Side-chain substitutions in a nanobody against an AhpD family alkylhydroperoxidase

The target is an AhpD family alkylhydroperoxidase from Actinomycetes, and the sequence used may represent one domain of the protein.

Target sequence: MATDHAHAGFDVPAGSDPLGRPVDGSLLGKFIGAAFDGCTSCQDAHLTILVQDAPTTARLVELACVGVQQAMGGLPANLTDLASSDPSSREFRLLVAAGLHEGNDVMWARCAEMAPVERRAAANTAADLLVGLMS

The binder is a nanobody of 119 residues, with the starting sequence: QVQLVESGGGMVQPGGSLRLSCAASGFTFRSYIMSWVRRAPGKGPEWVSYIYPGGKRKLYADSVKGRFTISRDNAKNTLYLQMNSLKPEDTALYYCARQEFLDNDDLYWGQGTQVTVSS

Numbering runs sequentially along each chain and follows no antibody scheme. The site on the target combines a loop from His7 to Pro13, helical surfaces around Phe36, Asp37, Leu63 and Gln70, and the end of the chain from Leu130 to Ser135. The nanobody meets it with all three binding loops, CDR1, CDR2 and CDR3.

All structures and effects on binding described here are computed predictions, not laboratory measurements. Each variant is made from, and compared with, the best design so far, called the baseline.

1. When Tyr32 to Asp and Leu102 to Ile are put into the binder, predicted affinity falls sharply. In the baseline, Tyr32 lies against the target's Asp11 and hydrogen-bonds to it, while Leu102 touches the target's Pro13, Leu63 and Leu130. The variant cannot be placed reliably on the target. Repulsion between the two aspartates is plausible, as is a poor fit for isoleucine, but the effects cannot be separated.

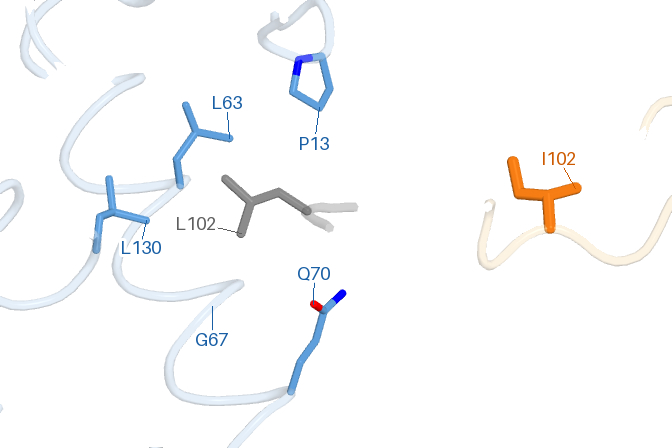
Binder Leu102 (gray) to Ile (orange), with target Pro13, Leu63 and Leu130 in blue. Here and below, any dashes link polar atoms that lie close in one sampled model; the text follows the consensus of the predictions, so the two can differ.

2. For Pro53 to Gln, the predicted direction of binding is upward. Proline at this CDR2 position touches the target's Met134, whereas glutamine also reaches its Phe36. The longer side chain probably helps by spanning the two hydrophobic residues. Elsewhere, binder Arg57 settles against target Ser135, and binder Glu100 loses contact with target Pro13. This variant becomes the baseline.

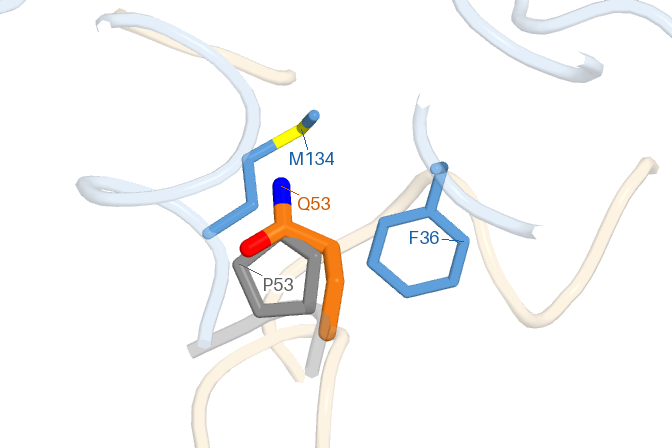
Binder Pro53 to Gln, with target Phe36 and Met134.

3. The Arg30 to Phe variant probably binds far worse, according to the prediction. Arg30, in CDR1, forms a salt bridge with target Asp37, hydrogen-bonds to the backbone of target Ala8, and rests against that residue and the target's Phe10 and Phe36. No dependable complex emerges with phenylalanine. A ring might suit the aromatic neighbours, but it supplies neither the charge nor the hydrogen bond, which likely explains the loss.

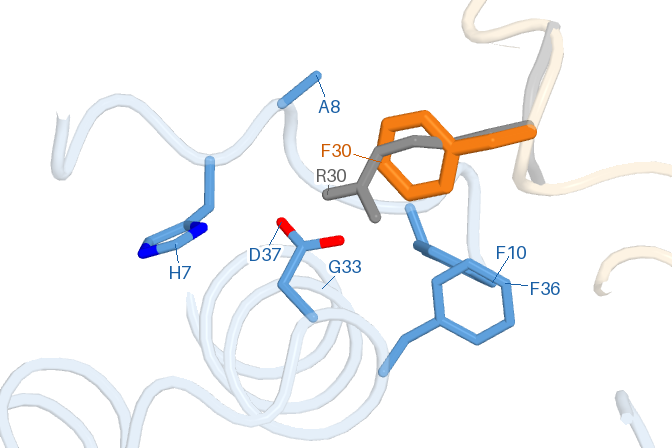
Binder Arg30 to Phe, with target Ala8, Phe10, Phe36 and Asp37.

4. Against the target, the variant with Ser31 to Gly and Phe101 to Met is predicted to perform far worse than the baseline. Binder Ser31 touches target Phe10, and Phe101, in CDR3, touches target Met134. The variant's position is uncertain, and the old contacts do not explain so large a drop or assign it to either substitution.

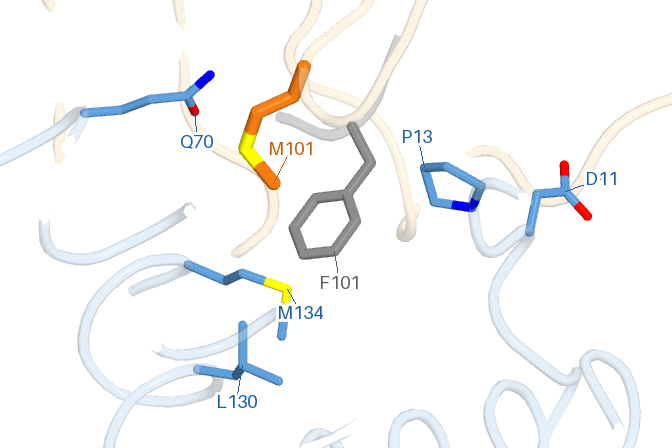
Binder Phe101 to Met, with target Pro13, Leu130 and Met134.

5. When Phe101 to Tyr is introduced alone, expected affinity drops steeply. The baseline ring lies against target Met134, and with a hydroxyl added the binder finds no convincing placement. A reasonable inference is that this largely nonpolar patch has no room or no hydrogen-bonding partner for the extra group.

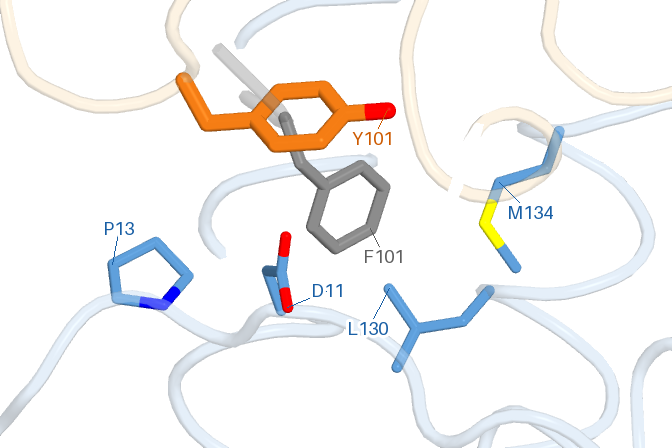
Binder Phe101 to Tyr, with target Asp11, Pro13, Leu130 and Met134.

6. For Gln53 to Met with Phe101 to Val, computed binding moves strongly downward. Both original residues contact target Met134, and binder Gln53 also meets target Phe36. The new contacts cannot be read with confidence. Valine may be too short to stand in for the ring, although the loss of the glutamine amide could also contribute.

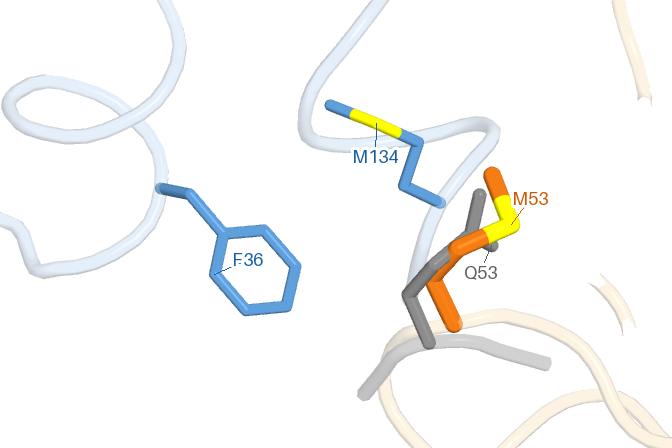
Binder Gln53 to Met, with target Phe36 and Met134.

7. The variant combining Arg30 to Phe and Arg57 to Lys is expected to bind much more weakly. Arg57, in CDR2, hydrogen-bonds to the backbone of target Leu133 and lies against target Ser135, pairing with it backbone to backbone. Lysine keeps the positive charge, but no reliable complex results. Since Arg30 to Phe is damaging alone, this says little about lysine.

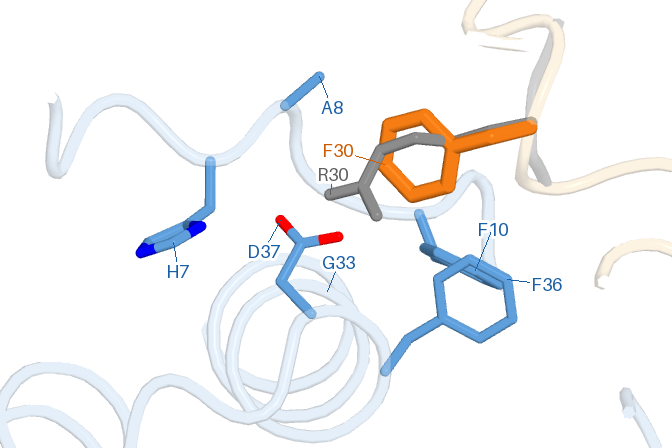
Binder Arg30 to Phe, beside target Phe10, Phe36 and Asp37.

8. The variant pairing Arg30 to Phe with Arg57 to Gln performs far below the baseline in the prediction. Glutamine could still donate a hydrogen bond to the target's backbone, but the binder again lacks the arginine that pairs with target Asp37, and its placement is unresolved. Neither a charged nor a neutral replacement at binder position 57 makes up for that.

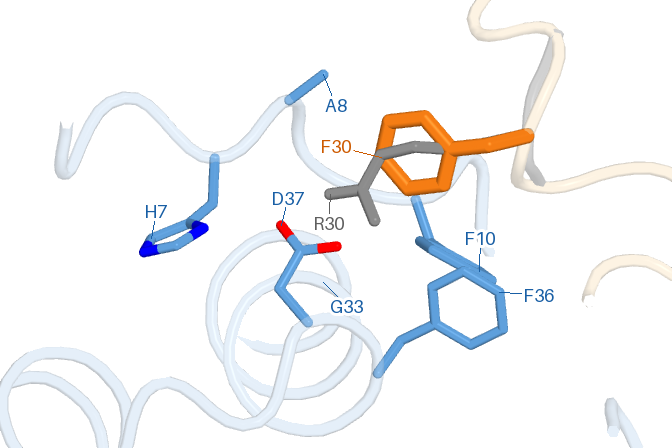
Binder Arg30 to Phe, with target His7, Ala8, Gly33 and Asp37.

9. When Lys56 to Asp goes into the binder, modelled affinity falls. Lysine rests against target Ser135, whereas aspartate makes a backbone-to-backbone hydrogen bond with it. Over in CDR3, the backbone of Leu102 loses a hydrogen bond to target Gln70. The new bond apparently does not repay these losses, and a short acidic side chain may be a poor neighbour for the end of the target chain.

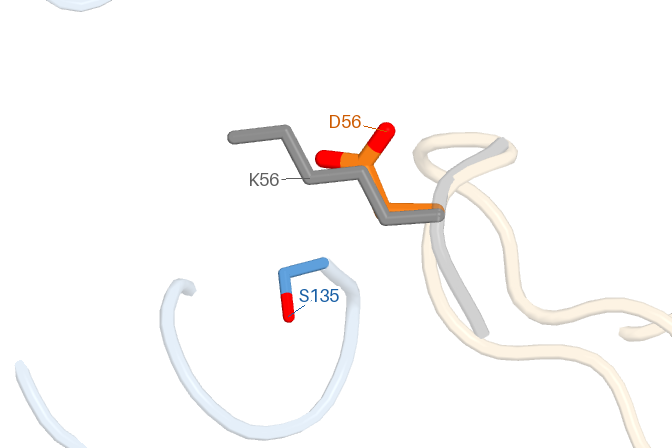
Binder Lys56 to Asp, with target Ser135.

10. For Ser31 to Thr with Leu102 to Ile, the predicted trend in binding is steeply downward. In the baseline, Ser31 touches target Phe10 and the backbone of Leu102 bonds to target Gln70. The variant has no trustworthy binding geometry. Both replacements branch next to the backbone and might crowd their loops. Isoleucine has now appeared in two unfavorable pairs, though in neither is its effect isolated.

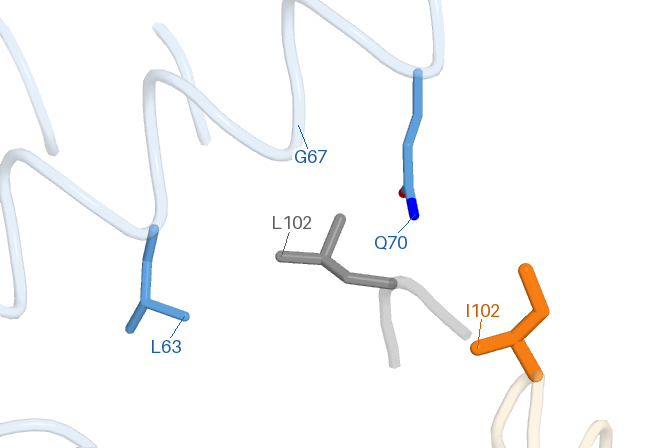
Binder Leu102 to Ile, with target Leu63, Gly67 and Gln70.

11. The variant with Ser31 to Gly and Tyr32 to Phe probably binds better, as modelled. Glycine only grazes target Phe10, and phenylalanine stays against target Asp11 without tyrosine's hydrogen bond. Binder Thr28 gains contact with target Ala8. Trimming the side chains may let CDR1 settle more comfortably, though the contacts explain the gain only in part. Both substitutions join Gln53 in the baseline.

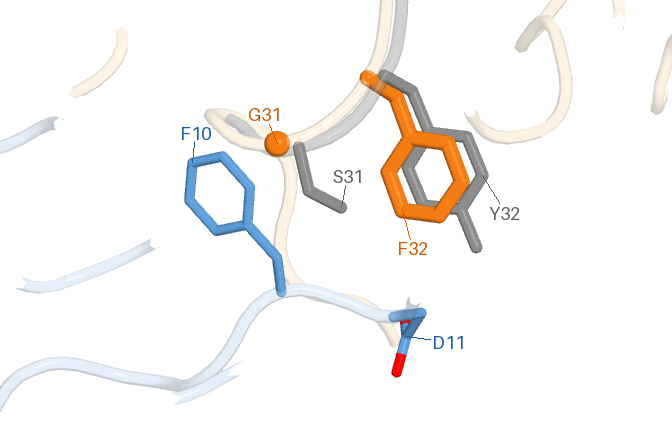
Binder Ser31 to Gly and Tyr32 to Phe, with target Phe10 and Asp11.

12. Against the target, the variant with Phe32 to Pro and Arg57 to Ala is computed to fare far worse than the baseline. Phe32 covers target Asp11, and Arg57 now hydrogen-bonds to the backbone of target Gly132 and Leu133. No clear arrangement is found for the variant. Proline removes the aromatic ring and constrains CDR1, while alanine cannot make arginine's side-chain bonds, so either could be responsible.

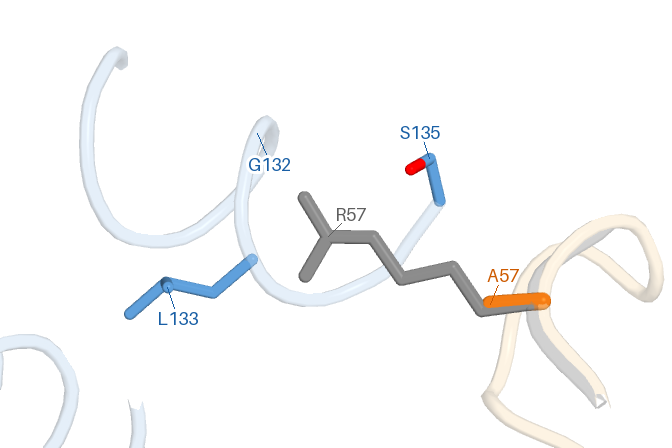
Binder Arg57 to Ala, with target Gly132, Leu133 and Ser135.

13. When Arg30 to Leu and Gly31 to Leu enter the binder together, predicted affinity declines greatly. Leucine cannot reproduce arginine's bonds to target Ala8 and Asp37, and the second leucine adds bulk where glycine just brushes target Phe10. With the complex poorly defined, lost polar bonds and crowding both remain possible causes.

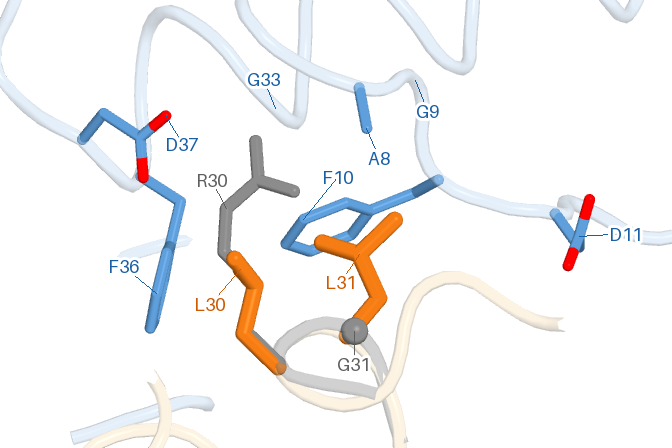
Binder Arg30 to Leu and Gly31 to Leu, with target Ala8, Phe10, Phe36 and Asp37.

14. For Phe27 to His with Leu102 to Val, expected binding shifts far downward. Phe27, in CDR1, has only marginal contact with target Asp11, while Leu102 lies against target Leu63 and Val66 and bonds through its backbone to target Gln70. The variant does not dock convincingly. Valine may fall short of that helix, or histidine may disturb the shape of CDR1.

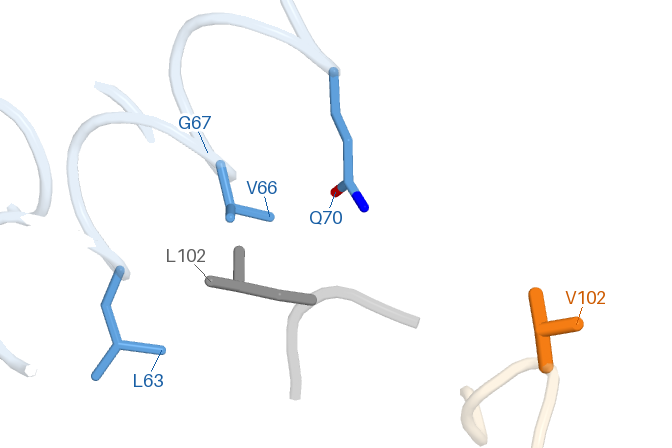
Binder Leu102 to Val, with target Leu63, Val66 and Gln70.

15. The variant with Glu100 to Asn and Phe101 to Met is predicted to bind better. Glutamate has no steady partner on the target, whereas asparagine hydrogen-bonds to the backbone of target Asp11 and removes a negative charge near that acidic residue. Methionine keeps the ring's contact with target Met134 and exchanges the target's Val12 and Pro13 for Leu133. Binder Leu102 gives up its contacts with target Val66 and Gln70. The binder's Gly31 and Met101, unfavorable together in variant 4, now coexist, which suggests that their effect depends on their neighbours. Both new substitutions are carried forward.

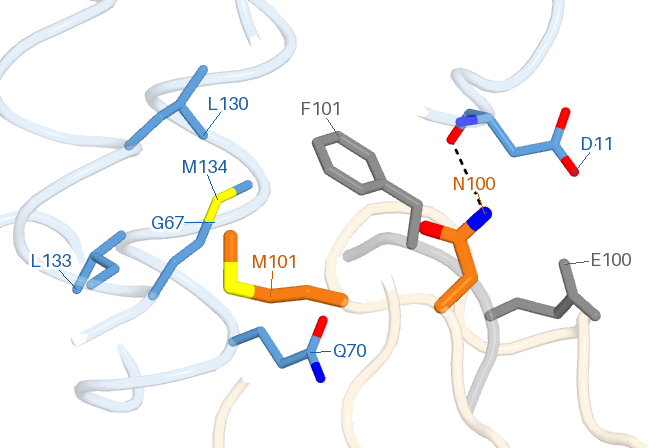
Binder Glu100 to Asn and Phe101 to Met, with target Asp11, Leu133 and Met134.

16. Against the target, the Arg30 to Leu variant is predicted to perform far worse than the baseline. Arginine still bonds to target Ala8 and Asp37 while lying against target Phe10 and Phe36, and leucine leaves the binder without a credible placement. As with phenylalanine, hydrophobic bulk alone appears unable to replace it.

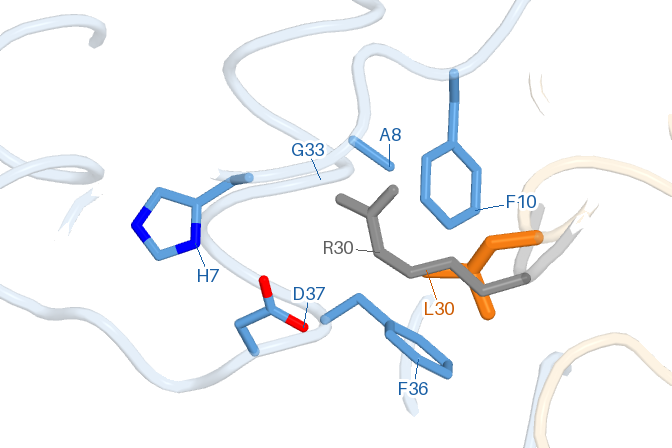
Binder Arg30 to Leu, with target Ala8, Phe10, Phe36 and Asp37.

The best design overall is variant 15, which is predicted to bind far better than the start and has a confidently modelled interface. It carries Ser31 to Gly, Tyr32 to Phe, Pro53 to Gln, Glu100 to Asn and Phe101 to Met.

Final sequence: QVQLVESGGGMVQPGGSLRLSCAASGFTFRGFIMSWVRRAPGKGPEWVSYIYQGGKRKLYADSVKGRFTISRDNAKNTLYLQMNSLKPEDTALYYCARQNMLDNDDLYWGQGTQVTVSS

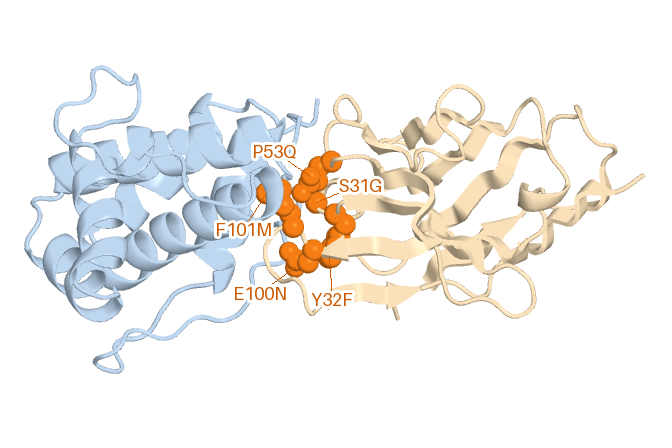
The whole final complex, with the target pale blue, the binder pale orange and side chains that differ from the start as orange spheres.

Against this target, the predictions favor an arginine at binder position 30, able to pair with target Asp37 while lying against the target's Phe10 and Phe36. Beside it they favor glycine and phenylalanine together at positions 31 and 32. In CDR2, glutamine at 53 spans target Phe36 and Met134 and is the only gain traced to a single substitution. Binder Gly54, Lys56 and Arg57 hold the end of the target chain, largely through bonds to its backbone. In CDR3, the preferred combination is a neutral hydrogen-bonding asparagine at 100, a nonpolar methionine at 101 against target Leu133 and Met134, and leucine at 102 against target Pro13 and Leu63.

The predictions most clearly disfavor hydrophobic replacements at binder position 30, aspartate at 56 and tyrosine at 101. Larger residues at 31, aspartate or proline at 32, alanine at 57, valine at 101, and isoleucine or valine at 102 also warrant caution, although the evidence against them comes only from paired substitutions.